Nanobody designs against phosphoglycerate mutase

Target, phosphoglycerate mutase from Truepera radiovictrix: MASLELWLVCHGETPWSREGRAQGQSDPPLSELGVRQAELLGRRLASTPFDEVYASDLARARYTARLALPAAEIKLDARLREMHFGAWEGKVWSSLEEDDRRALERWRQDPYRCRAPGGESYEDVLKRVSAWLTELPPSGRVIAFTHGGAVRCALYRFTGLPQGASWRFQIDTGSVTRLVIGPGGTVVSAVNDTAHLR

Starting nanobody (both chains numbered sequentially): DVQLVESGGGLVQPGGSLRLSCAASGDTFNIIALGWYRQAPGKQRELVATIEKDGSTIYADSVKGRFTISRDNAKNTVYLQMNSLRPEDTAVYYCNAERISSGLRSTQYWGQGTLVTVSS

The two are predicted to dock like this:
Amino acid sequence: MASLELWLVCHGETPWSREGRAQGQSDPPLSELGVRQAELLGRRLASTPFDEVYASDLARARYTARLALPAAEIKLDARLREMHFGAWEGKVWSSLEEDDRRALERWRQDPYRCRAPGGESYEDVLKRVSAWLTELPPSGRVIAFTHGGAVRCALYRFTGLPQGASWRFQIDTGSVTRLVIGPGGTVVSAVNDTAHLR
Amino acid sequence: DVQLVESGGGLVQPGGSLRLSCAASGDTFNIIALGWYRQAPGKQRELVATIEKDGSTIYADSVKGRFTISRDNAKNTVYLQMNSLRPEDTAVYYCNAERISSGLRSTQYWGQGTLVTVSS
Repeated sequence: MASLELWLVCHGETPWSREGRAQGQSDPPLSELGVRQAELLGRRLASTPFDEVYASDLARARYTARLALPAAEIKLDARLREMHFGAWEGKVWSSLEEDDRRALERWRQDPYRCRAPGGESYEDVLKRVSAWLTELPPSGRVIAFTHGGAVRCALYRFTGLPQGASWRFQIDTGSVTRLVIGPGGTVVSAVNDTAHLR
Repeated sequence: DVQLVESGGGLVQPGGSLRLSCAASGDTFNIIALGWYRQAPGKQRELVATIEKDGSTIYADSVKGRFTISRDNAKNTVYLQMNSLRPEDTAVYYCNAERISSGLRSTQYWGQGTLVTVSS
């Protein structure tokens, strides 16, 4: 029985992660900790062969992949980007101005249907991540370097959980989430695995 | 296709310095990043440093503060200044270019490598 083993990596830390800034499709680079996280991940991955390697084209995901799997051919795919946070991009979440704060509160009630001002919703992300998923081979081992929102969309798509439940999963920078996708259904074999980072 | 030619390797004592250079030629229009990787005997290739077209840099943790990458965009040439060299820096150093083609697919190109040996 053929199955696809899918490894999803959340990119390493950036200065905006540390500062609590909204970081969607703005393109901050990895921090020094983010580089270290990617190198530690590479040590974990050294004994695991992958049939295909994907990454979001945003620098933080791209360089996490290059540091972790420096010999691999990496397929960049913009469908693996984080949600576009629109007008929130670069702002500190805890200090938003009144209009943005109200929009954020509405968005938190339904992040799949509500769009960030001038940006995306997680329904938009789910559509593009799902399109990418349909192009994957039906079996083998694939790794993708992506972002927390895209990982949560994949979890939502394959688990049958209520729409908001995917936000109850913590997805840390440098973490690995694993799914086994087959004709009999999907098994989530790891969520937010950070053992390599300690 | 892109051709990469490295130079500047050699034998150096611990604490010494070397400067590597790499000239890119051929189909260079959409090169977005130039960089250096290294491979020690019996080990996998690892990233050392990259520099984006806009000058943004990434360094491996093991070389940060000792190595400096720079590029001359007019010549499509990348340099690696290696200071405070240690025996563990001994490796073949490979120049790398990343080019984006249509459909946002990246292709990596590699030079032939230049040997750096750090020993007493």

All structures and changes in binding described here were predicted by computation, and none was confirmed by experiment.

1. Following an edit that put phenylalanine in place of Ile58 in the binder's CDR2, the target was predicted to be bound worse than by the starting design. The isoleucine had rested against the target's helical Tyr63, whereas the variant could not be placed reliably. A rigid aromatic ring may have been too bulky here.

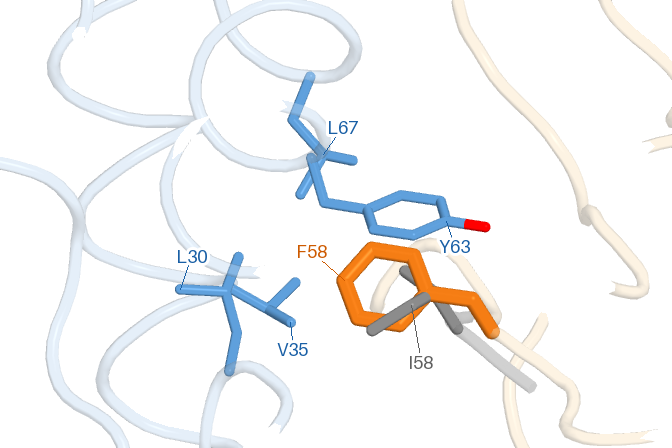
Phenylalanine in place of Ile58 near the target's Leu30, Val35, Tyr63 and Leu67, with the old side chain gray, the new one orange and target residues blue. Throughout, dashed lines are the polar contacts of just the one model drawn; the text goes by what most predictions agree on, which may be fewer bonds.

2. If valine was put in place of Ile58, the binder was expected to bind about equally well. Valine kept the contact with the target's Tyr63, so isoleucine's extra carbon apparently added little. New contacts from the binder's Ile100 and Arg105 to the target's Leu76 and Lys75 brought no net gain, and the starting design remained the current lead.

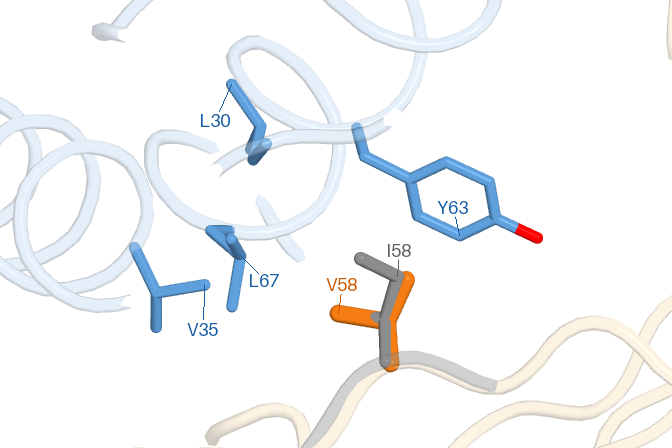
Valine in place of Ile58, with the target's Leu30, Val35, Tyr63 and Leu67.

3. With isoleucine in place of Ser106 in CDR3, predicted affinity fell sharply. Serine had hydrogen-bonded to the backbone of the target's Ile74 and lain against Leu76. The variant had no dependable binding geometry, perhaps because a branched side chain could not fit so near the target's main chain.

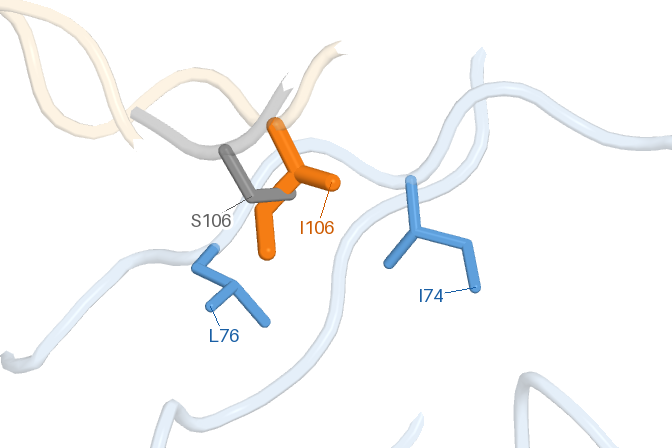
Isoleucine in place of Ser106, with the target's Ile74 and Leu76.

4. Following the introduction of leucine in place of Arg105 in CDR3, modelled binding was far weaker than the current lead's. Arginine had sat near the target's Lys75, so removing its charge might have relieved repulsion, yet no convincing complex emerged. The contacts did not explain this loss.

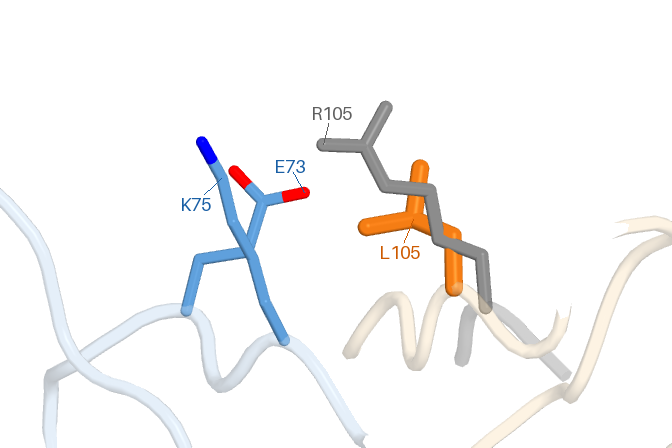
Leucine in place of Arg105, with the target's Glu73 and Lys75.

5. If asparagine stood in place of Ser106, the binder was predicted to bind far worse. Asparagine could in principle have replaced serine's hydrogen bond to the target's Ile74, but the binder's position became uncertain. Since polar and nonpolar replacements had both fared badly, size seemed the likelier problem.

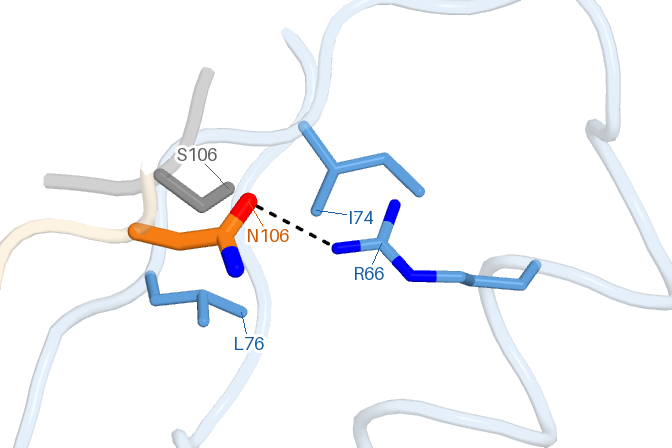
Asparagine in place of Ser106, with the target's Arg66, Ile74 and Leu76.

6. With glutamine in place of Glu98 in CDR3, computed affinity dropped steeply. Glutamate had formed a salt bridge with the target's helical Arg66, and the variant found no well-defined fit. Glutamine has nearly the same shape but is neutral, which pointed to the negative charge as the important feature.

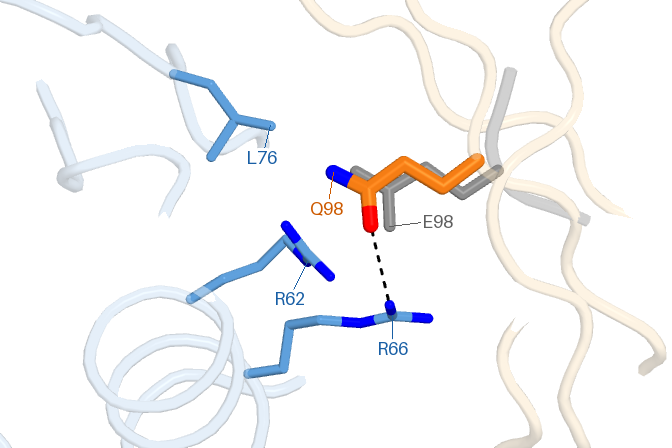
Glutamine in place of Glu98, with the target's Arg62, Arg66 and Leu76.

7. Following an edit to arginine in place of Gln108 in CDR3, the target was expected to be bound far less well. Glutamine had only grazed the target's Ala72, and the variant could not be positioned with confidence. That light contact explained little, although a long, positive side chain may have been repelled by the target's nearby Arg66.

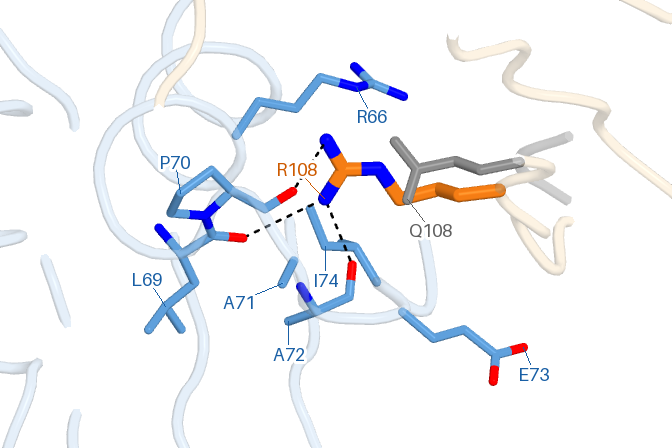
Arginine in place of Gln108, with the target's Arg66 and Leu69 through Ile74.

8. If asparagine was used in place of Glu52 in CDR2, predicted binding was much poorer. Glutamate had formed a salt bridge with the target's Arg62 while both touching and hydrogen-bonding to Tyr63. No trustworthy arrangement was found for the variant, whose shorter, neutral side chain probably lacked the reach and charge for these roles.

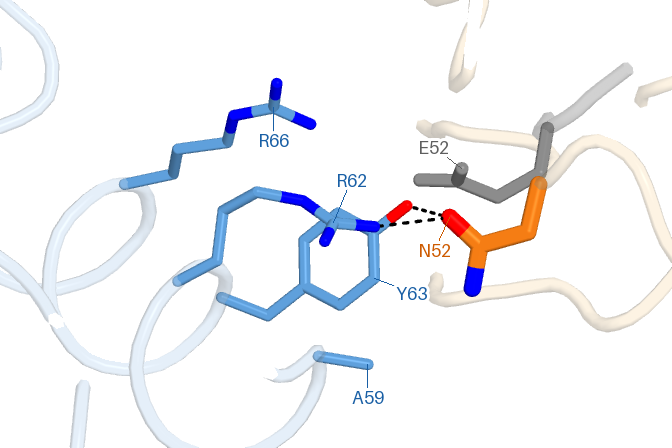
Asparagine in place of Glu52, with the target's Ala59, Arg62, Tyr63 and Arg66.

9. With phenylalanine in place of Leu104 in CDR3, modelled affinity fell. Leucine had leaned on the target's Ala78, whereas phenylalanine lost that contact and merely brushed Leu76. The larger ring apparently found no pocket to fill.

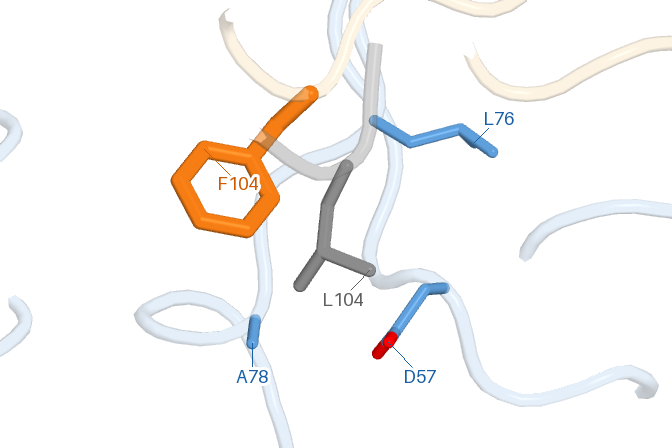
Phenylalanine in place of Leu104, with the target's Asp57, Leu76 and Ala78.

10. Following the placement of tyrosine in place of Glu98, the target was predicted to be bound far worse. The salt bridge to the target's Arg66 was no longer possible, and the complex was poorly defined. Tyrosine can stack against arginine but, like glutamine, seemed unable to substitute for a negative charge.

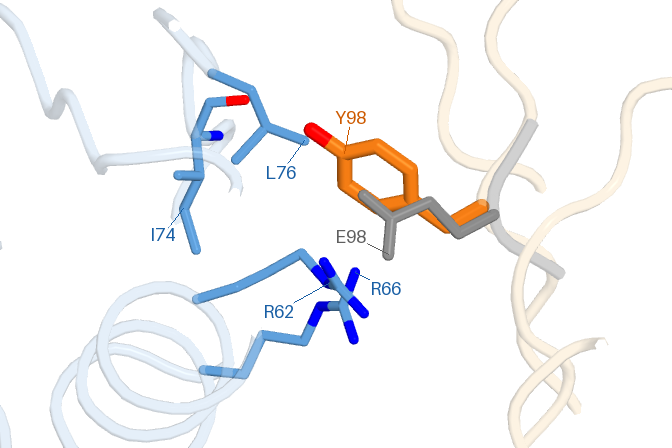
Tyrosine in place of Glu98, laid onto the earlier design's pose, with the target's Arg62, Arg66, Ile74 and Leu76.

11. If glycine was put in place of Leu104, the binder was expected to bind better. The contact with the target's Ala78 gave way to a main-chain hydrogen bond with Leu76. The binder's Arg105 also met the target's Lys75, while Ser106 and Gln108 gained hydrogen bonds to the backbone of the target's Ile74 and Ala72, respectively. Removing the side chain probably let CDR3 settle along this stretch. This design became the current lead.

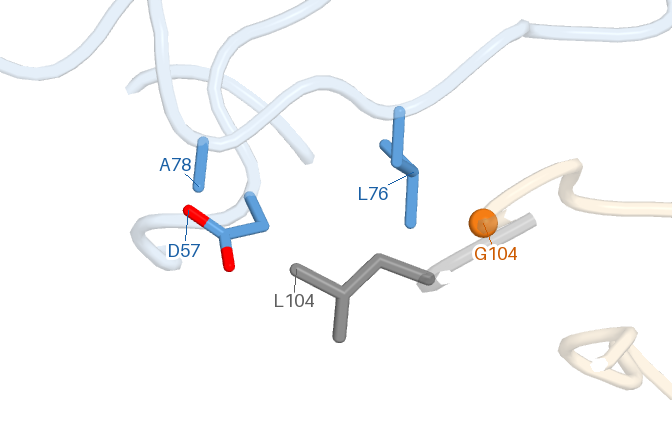
Glycine in place of Leu104, with the target's Asp57, Leu76 and Ala78.

12. With leucine in place of Ile58, added to Gly104, predicted affinity rose. In the current lead, isoleucine touched the target's Leu30, Val35 and Tyr63; leucine kept these and reached Leu67. Branching farther from the backbone may have filled this hydrophobic patch better than isoleucine or valine, without phenylalanine's bulk. The binder's Gln108 also switched its hydrogen bond from the target's Ala72 to Arg66. The edit was carried forward.

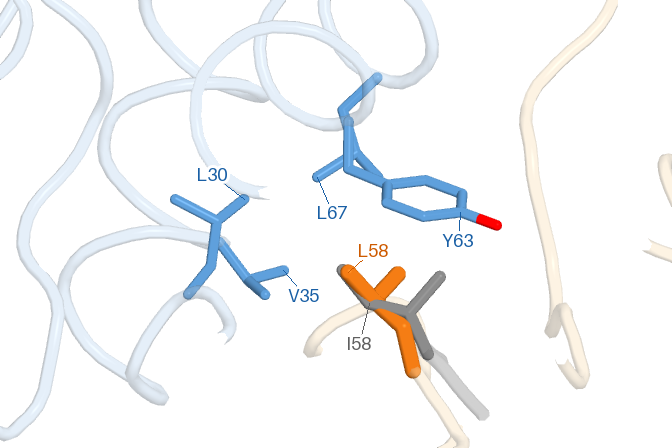
Leucine in place of Ile58, with the target's Leu30, Val35, Tyr63 and Leu67.

13. Following an edit to glutamate in place of Gln108, computed binding was weaker than the current lead's. The hydrogen bond to the target's Arg66 became a salt bridge, and the binder's Glu98 gained another with Arg62. However, the binder's Tyr37 and Arg105 lost contact with the target's Pro70 and Lys75. The contacts gave no clear explanation, though burying an additional charge can cost more than its pairing returns.

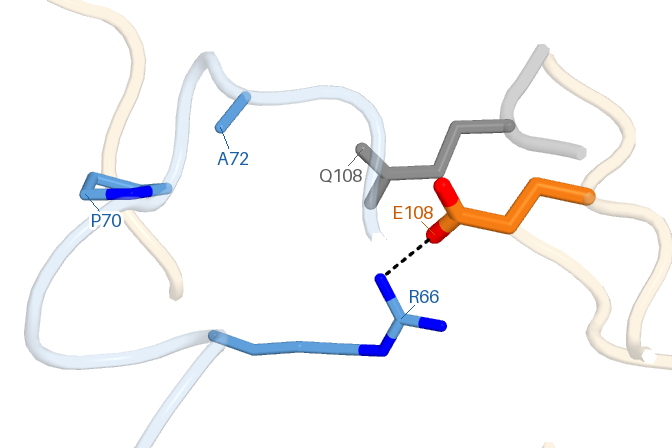
Glutamate in place of Gln108, with the target's Arg66, Pro70 and Ala72.

14. If glycine took the place of Ser106, the binder was predicted to bind far better. Glycine gave up the hydrogen bond to the target's Ile74 and only skimmed Leu76. Elsewhere, the binder's Glu98 added a salt bridge to the target's Arg62, and framework Leu47 shifted from the target's Arg66 to Tyr63. Similar gains at Glu98 had not rescued design 13, so room or flexibility at position 106 seemed the better explanation, consistent with the losses for isoleucine and asparagine. This design became the current lead.

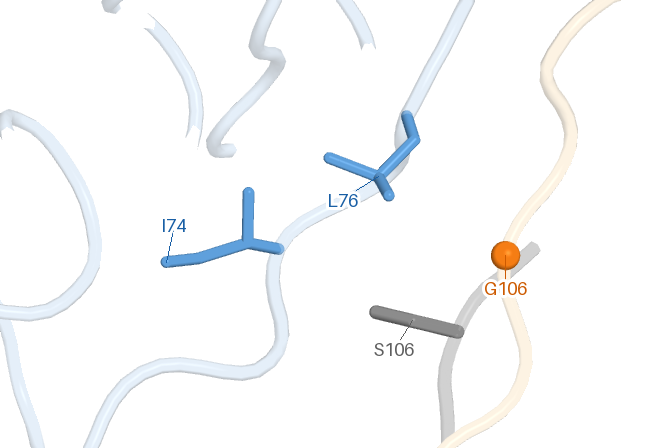
Glycine in place of Ser106, with the target's Ile74 and Leu76.

15. With arginine in place of Gly104, expected affinity fell sharply. Glycine had lain lightly against the target's Asp57 and Leu76 through Ala78. Arginine brought a positive charge near the target's Arg79, and the binder's Ile100 lost its contacts with the target's Asp57 and Arg62. Repulsion probably compounded the cost of bulk suggested by leucine and phenylalanine.

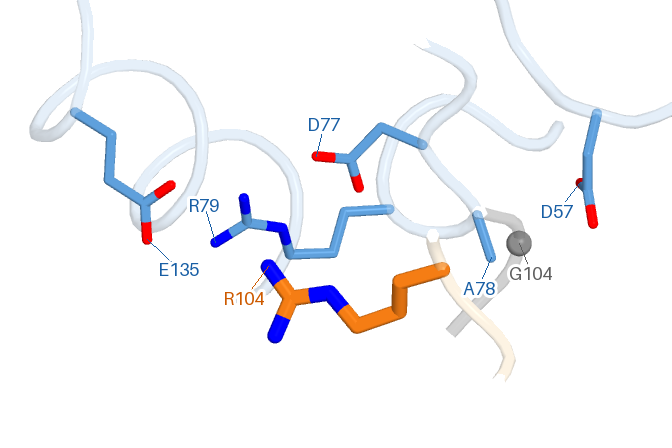
Arginine in place of Gly104, with the target's Asp57, Asp77, Ala78, Arg79 and Glu135.

The best was design 14, combining Leu58, Gly104 and Gly106. Its interface was modelled with confidence, and it was predicted to bind far better than the start.

Final sequence: DVQLVESGGGLVQPGGSLRLSCAASGDTFNIIALGWYRQAPGKQRELVATIEKDGSTLYADSVKGRFTISRDNAKNTVYLQMNSLRPEDTAVYYCNAERISSGGRGTQYWGQGTLVTVSS

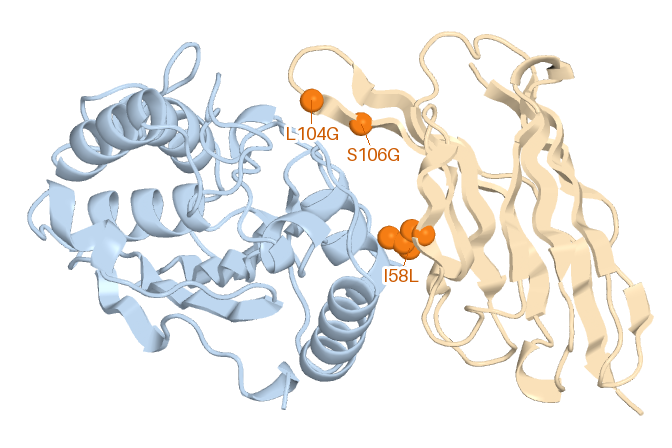
The final complex, with the target pale blue, the binder pale orange and side chains differing from the start as orange spheres.

The predictions favored acidic side chains at binder positions 52 and 98, facing the target's Arg62 and Arg66, and leucine at 58 against the target's Leu30, Val35, Tyr63 and Leu67. They favored glycine at 104 and 106, beside the target's Leu76, in a loop whose Gly103 bonded to the backbone of the target's Ala78. Neutral glutamine was preferred at 108, and arginine over leucine at 105. The binder's Leu47, Thr50, Lys64 and Ile100 also contributed contacts but were never varied. The changes to avoid, by these predictions, were neutralizing either acid, an aromatic ring at 58, bulk at 104 or 106, positive charge at 104, and either charge at 108.